Fitting a helical minibinder to a Bacillales nucleotidyltransferase

How does a small protein grip a surface where large aromatic rings lie among positive charges and an open stretch of backbone? Rings call for nonpolar cover, while charges and backbone groups need polar partners to replace the water they lose. That was the problem posed by a site on a nucleotidyltransferase from Bacillales, and the starting point was a minibinder of 82 residues. All the structures and outcomes here were computed, and none was measured.

The target sequence was: MKRYFITDALDDLIGCQNRGEGIFIASKLGELVGEFILRSNRKWIGSSKWLVRSLVHHDKELADEFVEAFDSFYKTNNIEKIVILIDKVLEPFGGRLFEGFTLGKK

The starting binder was: MSRRTREVKRLLETLLELLKKYRSEVSEEGVERVERFLYRVADRADAAGNEEAISVAFDVMNEISVVIDEIRARIAAEAAAN

Co-folded model of the target and the binder:
Amino acid sequence: MKRYFITDALDDLIGCQNRGEGIFIASKLGELVGEFILRSNRKWIGSSKWLVRSLVHHDKELADEFVEAFDSFYKTNNIEKIVILIDKVLEPFGGRLFEGFTLGKK
Amino acid sequence: MSRRTREVKRLLETLLELLKKYRSEVSEEGVERVERFLYRVADRADAAGNEEAISVAFDVMNEISVVIDEIRARIAAEAAAN
């Protein structure tokens, strides 16, 4: 599972001072988060447009929150909704602080 | 359900049953071929503008993904035993 990589990418984004770098960090983070949601729910992991379509099929409300979080960042450079989304998604698996110690298996 | 949607469903269900039947024998290369095939089916339904077929395809593709996870778990276990 890629939850460990989510925390790394989020830390990079939080500490990022360069807008151009932040745009691409956020792109990678979105892939990791979307894939994590689908993998942890045993759903087909599509890429690109199929990632979003699969998320919508799985959980429309979560997919809308996912899209809004990244849309907000791309429009305003504000990561708050991304942080909220990631904390919400990781919470059942021990959250960010316990990622490496609680989910070694999936 | 339209005739084309039934055809997509039948195709994916046939694949699902074959994967289940041969799950102890399927290689990682075989899994990768199945994954590429799923994209082809999804892209074909999308190009046709057939939202009903896309929705039905997700339902069966989710079941296929579960079997793929089982196959990959088996392959990993075999590699660890060597």
């Amino acid at each position: 599972m890629k939850r460990y990589f989510i925390t790394d990418a989020l830390d990079d984004l939080i500490g990022c001072q360069n807008r151009g770098e932040g745009i691409f960090i956020a792109s990678k983070l979105g892939e990791l988060v979307g894939e994590f949601i689908l993998r942890s729910n045993r759903k087909w992991i599509g890429s690109s447009k199929w990632l979003v379509r699969s998320l919508v099929h799985h959980d429309k409300e979560l997919a809308d929150e996912f899209v809004e979080a990244f849309d907000s960042f791309y429009k305003t450079n504000n990561i708050e909704k991304i942080v909220i989304l990631i904390d919400k998604v990781l919470e059942p698996f021990g959250g960010r602080l316990f990622e490496g110690f609680t989910l070694g298996k999936k | 359900m339209s005739r084309r949607t039934r055809e997509v469903k039948r195709l994916l269900e046939t694949l699902l049953e074959l994967l289940k039947k041969y799950r102890s024998e399927v290689s990682e290369e075989g899994v990768e071929r199945v994954e590429r095939f799923l994209y082809r089916v999804a892209d074909r339904a999308d190009a046709a503008g057939n939202e009903e077929a896309i929705s039905v395809a997700f339902d069966v593709m989710n079941e296929i993904s579960v079997v793929i996870d089982e196959i990959r778990a088996r392959i990993a276990a075999e590699a660890a035993a060597n």

The target offered a loop carrying K43, W44 and S47, followed by a helix carrying K49, W50, R53 and H57. The binder faced these with its second and third helices. Each round made one or more substitutions in the best design so far.

We begin with I54E+D59T+N62M+D69N, all in the binder's third helix, which gave a complex predicted to be far looser than the starting one. Originally, binder D59 hydrogen-bonded to target H57, and binder N62 to the backbone of target W44. Binder I54 only grazed target W50, and binder D69 had no steady partner. The variant could not be placed reliably on the target. Disturbing those hydrogen bonds was a plausible cause, but no substitution could be singled out.

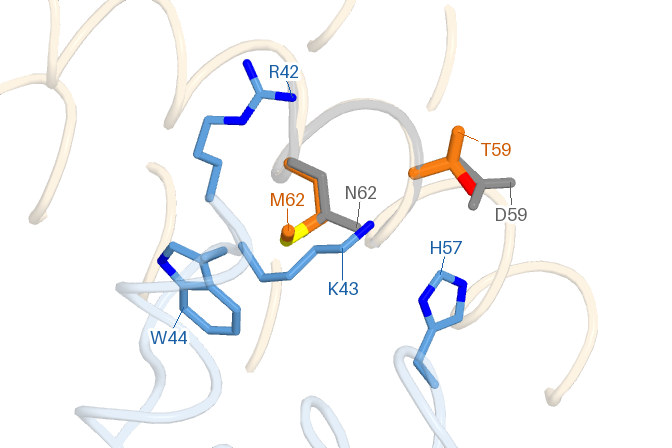
N62M and D59T are laid onto the earlier pose near target K43, W44 and H57, with old side chains in gray, new ones in orange and target residues in blue. In every panel, a dashed line is a polar contact in that particular model; the text follows the consensus of the predictions, so the two can differ.

In round two, the binder carrying D43W+D46Q+D59Y+N62D showed a large loss of predicted affinity. On the second helix, binder D43 had hydrogen-bonded to target W50, and binder D46 had formed salt bridges with target K49 and R53. Glutamine lacks the charge for those bridges, and the polar contacts of binder positions 59 and 62 were put at risk as well. No dependable pose emerged to show what the new side chains did.

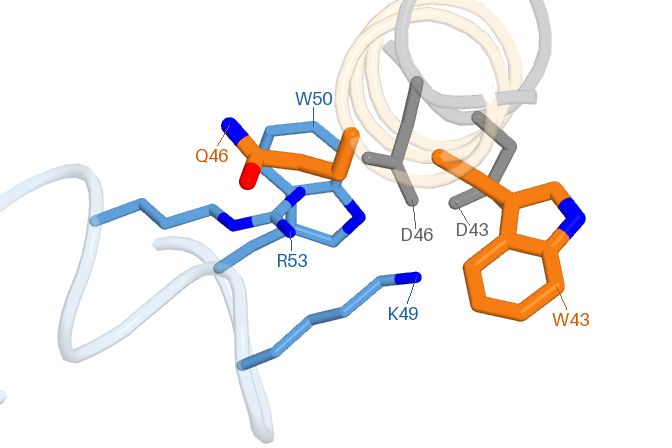
D46Q and D43W are overlaid on the earlier pose beside target K49, W50 and R53.

Swapping in Y39V+A42Y+F58Y+D69Q in round three was expected to leave a much weaker binder. Binder Y39 had rested against target W44, G46 and W50 while hydrogen-bonding to target S47. Binder A42 had touched target W50, and binder F58 had stretched across target W44, W50, R53, S54 and H57. The variant's placement was uncertain. Removing a ring in one place while adding bulk in others may have spoiled the fit around the tryptophans.

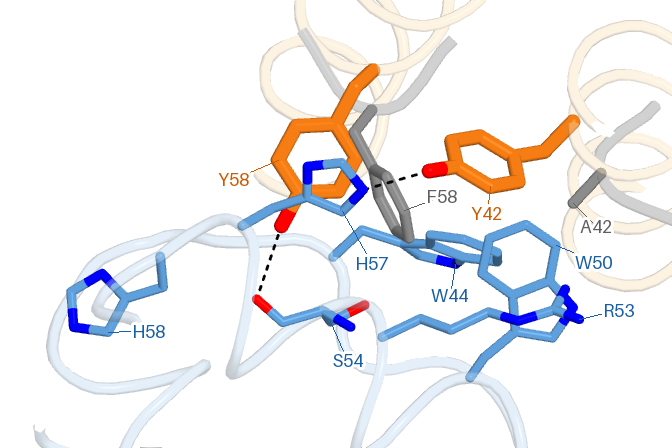
F58Y and A42Y appear with target W44, W50, R53 and H57.

Round four made just N62Q, and the modelled complex was far looser. The binder's asparagine had lain against target K43 and bonded to the backbone of target W44, whereas glutamine gave no trustworthy pose. Glutamine has the same amide on a chain one carbon longer. Since a backbone partner has little freedom to move, the likely lesson was that reach mattered along with chemistry.

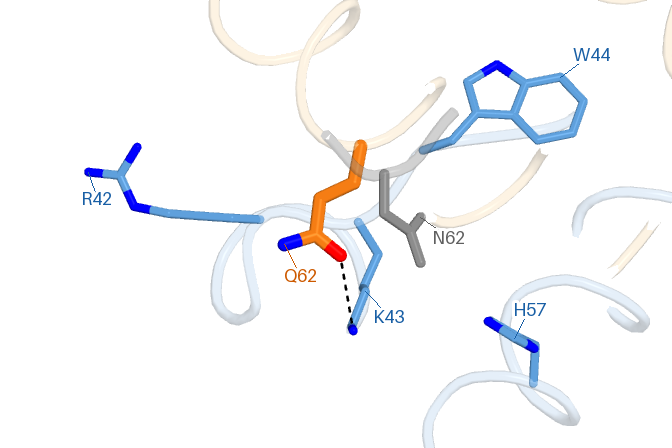
N62Q is shown near target R42, K43 and W44.

Compared with the starting design, still the best so far, the binder carrying A42L in round five showed a large gain in predicted affinity. Alanine on the second helix had reached only target W50, but leucine touched both W44 and W50. Its larger hydrocarbon side chain probably filled space that a methyl group had left open. Elsewhere, binder E51 gained a salt bridge with target R53, and binder Y39 lost contact with target G46. A42L was carried forward.

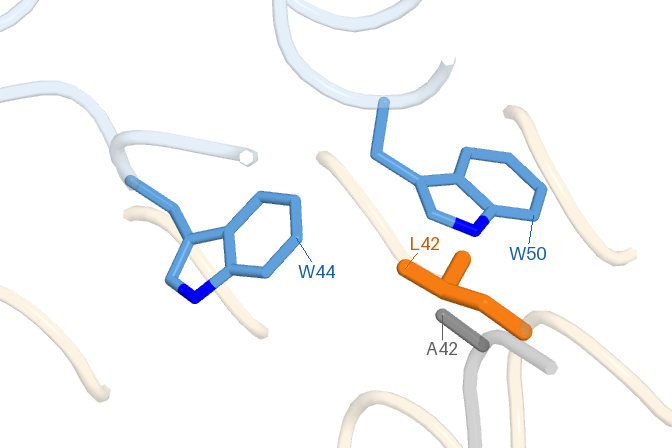
A42L is shown with target W44 and W50.

In round six, introducing L38M+L42M+M61A+N62S was predicted to weaken binding. Binder M38 settled against target W44, which leucine had only brushed. Binder M42, A61 and S62 all kept their predecessors' partners, including the hydrogen bond to the target backbone, but the bridge from binder E51 to target R53 disappeared. That loss, or thinner cover of target W44 by alanine, may have contributed.

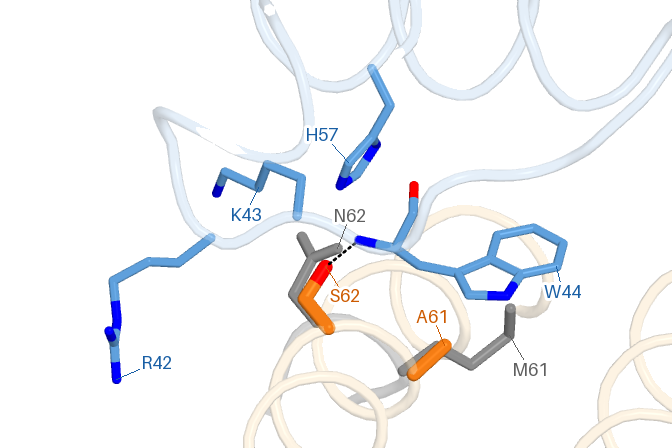
N62S and M61A appear beside target R42, K43 and W44.

With L38E+D43F+I54M+D59T, in round seven, the computed complex was much looser than with the best design so far. Binder E38 made a hydrogen bond to target W44, while binder F43 traded aspartate's hydrogen bond to target W50 for nonpolar contact. Binder M54 stayed on that ring. Binder T59 still bonded to target H57, now joined by the backbone of binder S55, but binder E51 let go of target R53. The new hydrogen bonds apparently did not cover the costs, which perhaps included stripping water from a carboxylate beside a tryptophan.

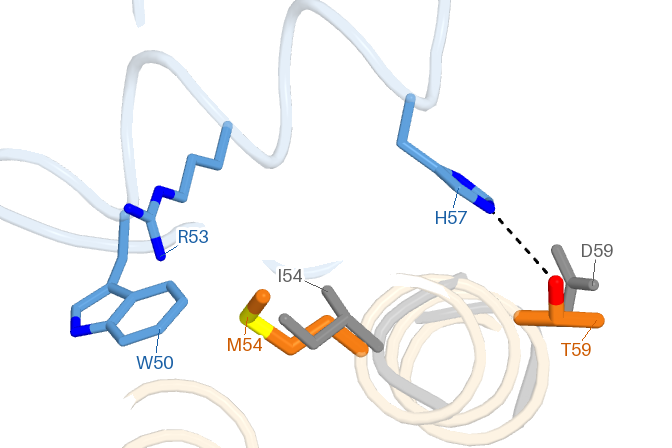
I54M and D59T are drawn with target W50, R53 and H57.

The binder of round eight, carrying E51D+S55T+D59E+N62D, showed a steep drop in predicted affinity. Shortening binder E51 removed its bridge to target R53, and lengthening binder D59 removed its hydrogen bond to target H57. Binder T55, like the serine, hardly met that histidine. Binder D62 kept the backbone bond and even added a salt bridge with target K43. Extra negative charge thus seemed a poor substitute for well-placed acids, even on this basic surface.

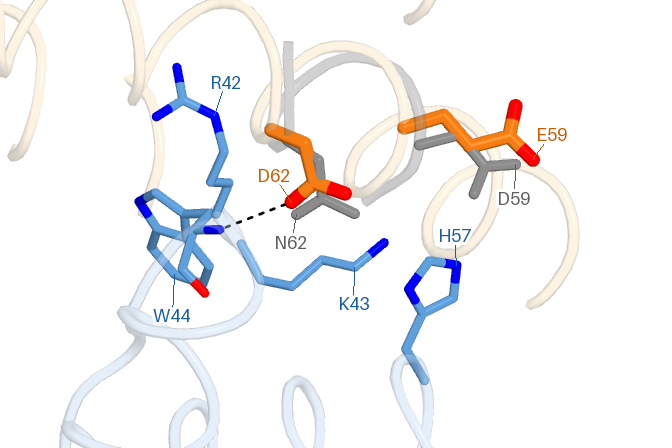
N62D and D59E are shown with target K43, W44 and H57.

Swapping in Y39R+D46E+S55D+S65D in round nine left a far weaker binder in the prediction. Binder R39 still leaned on target W50, but gave up tyrosine's contact with target W44 and its hydrogen bonds to target S47. Binder E46 preserved the salt bridges, binder D55 and D65 made much the same contacts as the serines, and binder E35 gained a hydrogen bond to target W44. Losing the tyrosine was the most visible damage, although it was not tested alone.

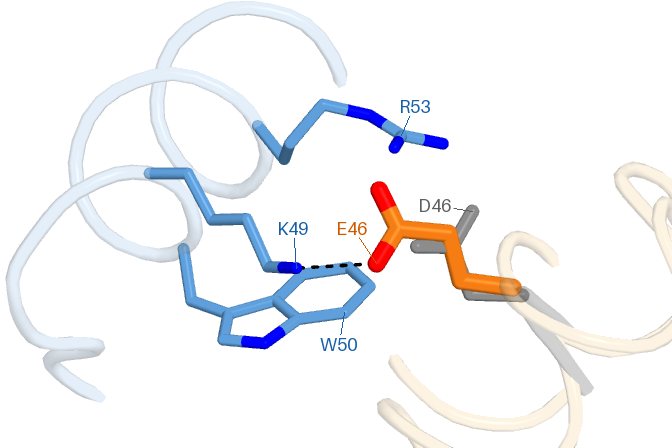
D46E appears with target K49, W50 and R53.

In round ten, the complex with the binder bearing F58L was predicted to be looser. Leucine, in the binder's third helix, retained target W44 and H57 but no longer reached target W50, R53 or S54. In this setting, the broad phenyl ring seemed to cover surface that a smaller side chain could not.

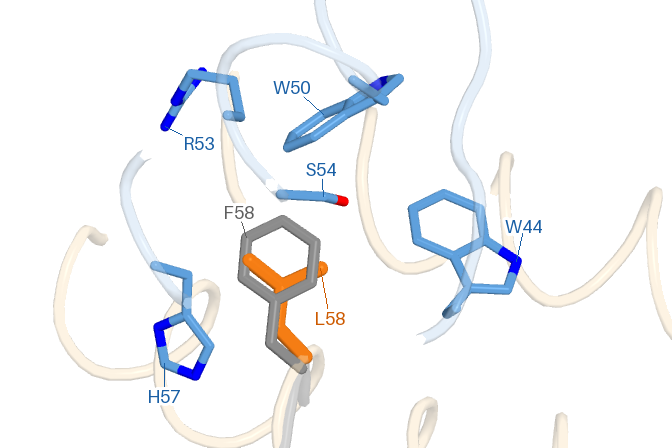
F58L is shown among target W44, W50, R53, S54 and H57.

Round eleven brought V66L, with essentially no change in predicted affinity. Valine and leucine at this third-helix position both lay against target R42, so the extra carbon found no new partner. The substitution was not kept.

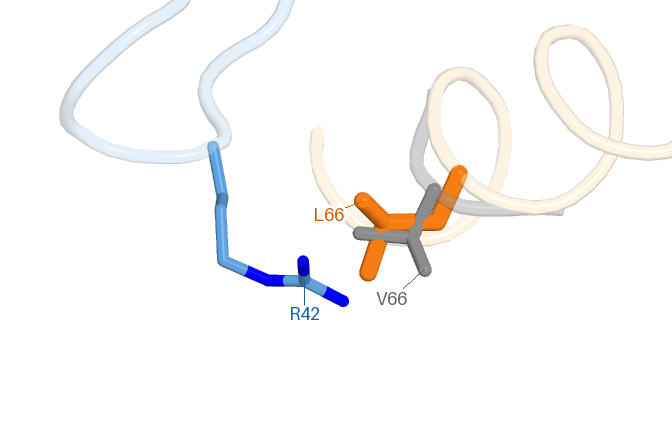
V66L is drawn beside target R42.

Introducing I54V in round twelve was expected to make a weaker binder. Both side chains rested on target W50, so the contacts alone did not explain the difference, though valine has one carbon fewer with which to cover a ring. The best design so far still carried only A42L.

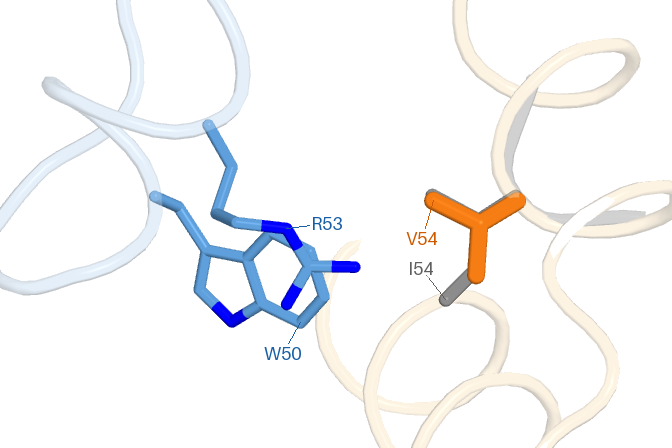
I54V appears near target W50 and R53.

With N62M alone, in round thirteen, the modelled complex was far looser. Methionine spread over target R42, K43 and W44, but could not replace asparagine's hydrogen bond to the backbone. Binder D59 also lost its bond to target H57, and binder S65 came away from target W44, although binder D43 gained a salt bridge with target K49. Together with round four, this suggested that a short polar side chain here helped seat the binder's third helix.

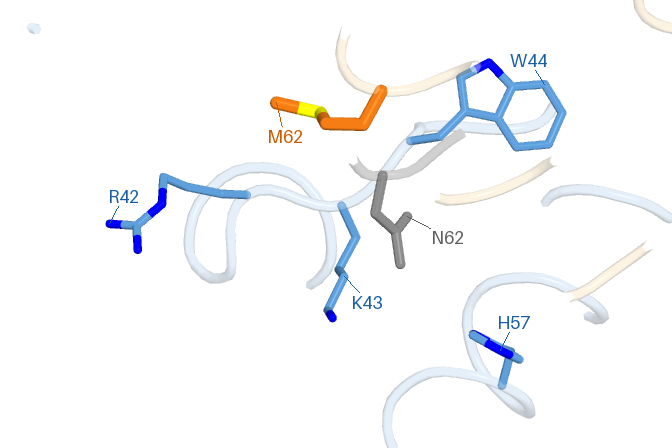
N62M is shown with target R42, K43, W44 and H57.

In round fourteen, the binder carrying L38M+I54V+F58L+M61I showed a gain in predicted affinity over the best design so far. Binder M38 made firm contact with target W44, where leucine had only skimmed it, and binder I61 stayed against the same ring. Binder V54 kept target W50, while binder L58 again reached only target W44 and H57. All four substitutions were carried forward.

Recall that I54V and F58L had each been unfavorable alone, and that L38M had belonged to a losing combination in round six. These nonpolar side chains may have fitted around the tryptophans as a group, with the value of each depending on its neighbors. No single one could be given the credit.

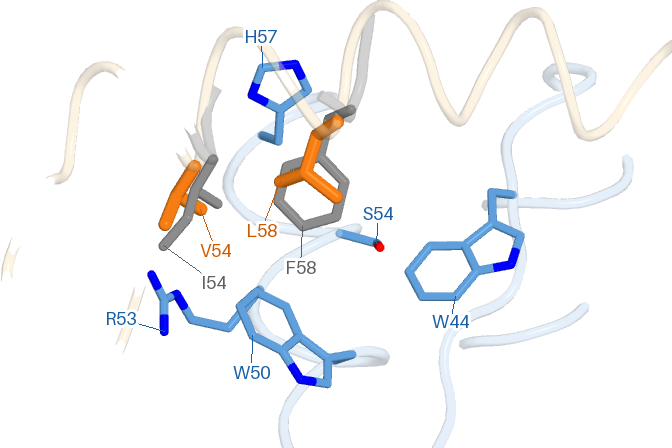
F58L and I54V are drawn with target W44, W50, R53 and H57.

Swapping S55T into that new design in round fifteen left a binder predicted to be about equally good. Serine and threonine both made only glancing contact with target H57, so the added methyl probably had little to act on. The serine stayed.

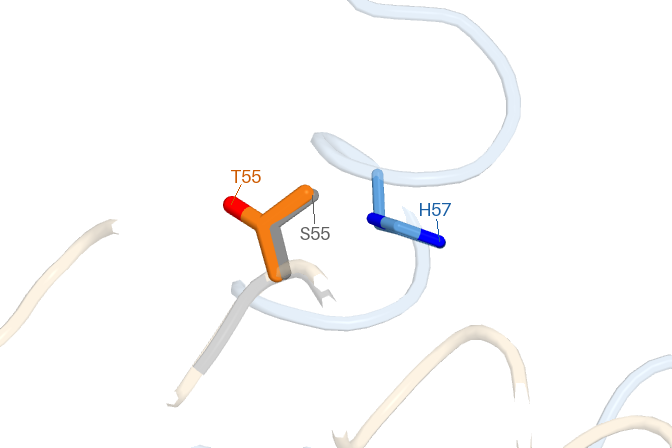
S55T appears beside target H57.

Round sixteen tried L42M, and the computed complex was looser. Binder L42 had touched both target W44 and W50, whereas methionine touched only W50, as the original alanine had. Methionine had reached both rings among different neighbors in round six, so it was long enough. Branched, less flexible leucine perhaps held that position more dependably.

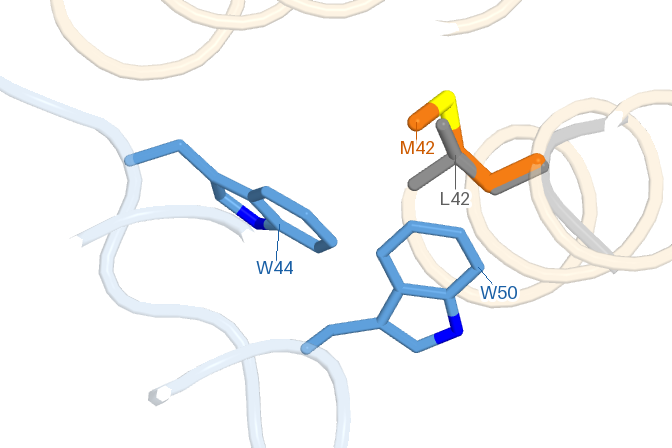
L42M is shown with target W44 and W50.

The binder carrying S65W, in round seventeen, showed a large loss of predicted affinity. The small serine on the third helix had sat against target W44, and tryptophan touched both that residue and target K43. The added contact did not explain the loss. One possibility was that so bulky a ring crowded the target loop where binder N62 bonded.

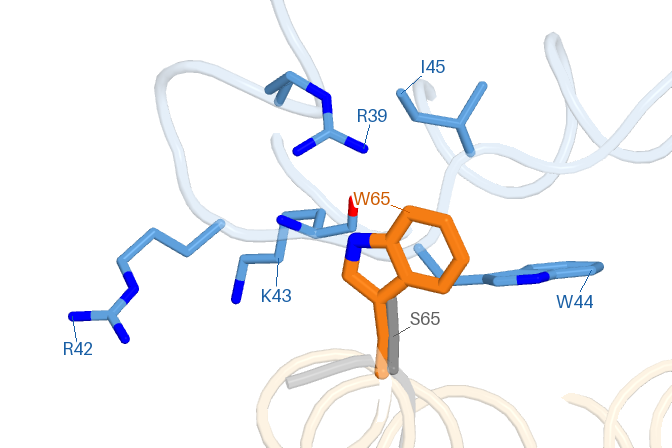
S65W is drawn with target R39, R42, K43, W44 and I45.

In round eighteen, introducing L58Y was predicted to leave a much weaker binder. Binder L58 had contacted target W44 and H57, but with tyrosine no reliable arrangement was found, as in round three. Phenylalanine had been accommodated here earlier, which cast suspicion on the hydroxyl, a group that needs both room and a polar partner. The altered neighbors might also have left less space for a ring.

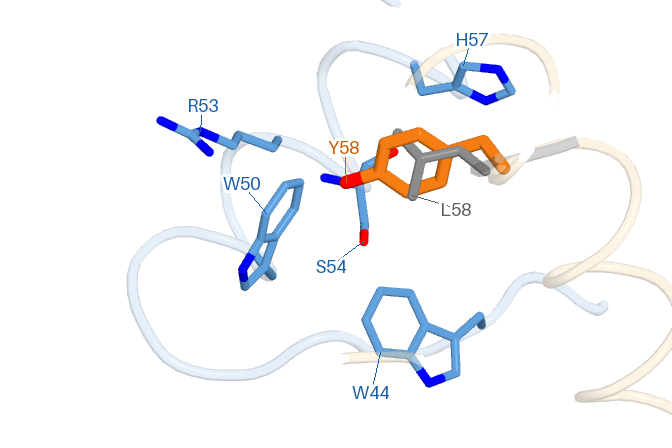
L58Y appears among target W44, W50, R53, S54 and H57.

With D69E, in round nineteen, the modelled complex was about as tight as before. By this stage binder D69, on the third helix, formed a salt bridge with target R39, while glutamate found no lasting partner. That bridge presumably contributed little, as is common for charge pairs open to water. The aspartate was retained.

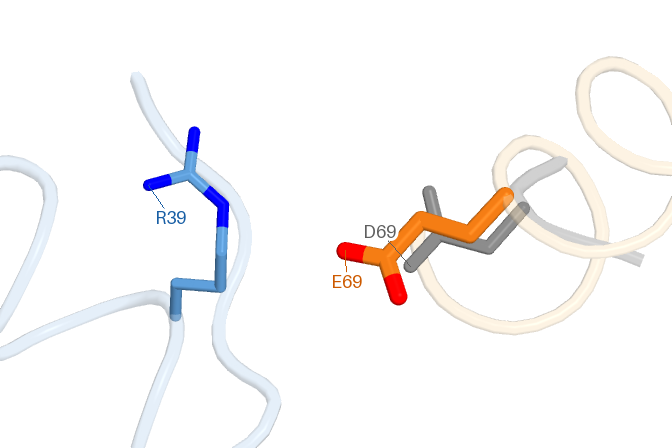
D69E is shown near target R39.

The best design overall was therefore the one from round fourteen, carrying L38M+A42L+I54V+F58L+M61I. It had a confidently modelled interface and was predicted to bind far better than the starting design.

Its sequence was: MSRRTREVKRLLETLLELLKKYRSEVSEEGVERVERFMYRVLDRADAAGNEEAVSVALDVINEISVVIDEIRARIAAEAAAN

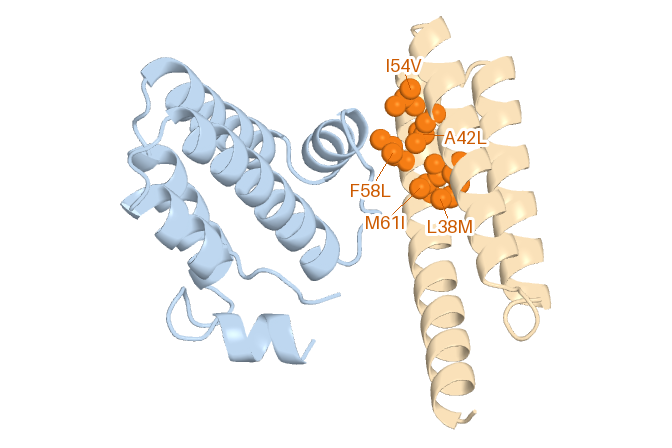
The whole final complex is shown with the target in pale blue, the binder in pale orange and the side chains that differ from the start as orange spheres.

So what did this target want? The predictions favored a fitted nonpolar surface over target W44 and W50. The clearest evidence was for leucine at binder position 42, touching both rings. Around it, binder M38, V54, L58 and I61 were favored as a set, and are best treated as one.

The favored designs also kept their polar contacts. Asparagine at binder position 62 had the strongest support, as a short partner for the backbone of target W44. Binder Y39 covered the tryptophans and bonded to target S47, binder D43 and D59 bonded to target W50 and H57 respectively, binder D46 paired with target K49 and R53, and binder E51 with target R53. Those five were changed only in combinations, so their individual worth remained uncertain. Binder positions 55, 66 and 69 tolerated conservative substitutions without benefit.

On the binder, the predictions argued against longer side chains at 62, methionine at 42, tyrosine at 58, tryptophan at 65, and trimming 54 or 58 in isolation. They favored improving the fit around the target's tryptophans while leaving the surrounding hydrogen bonds in place.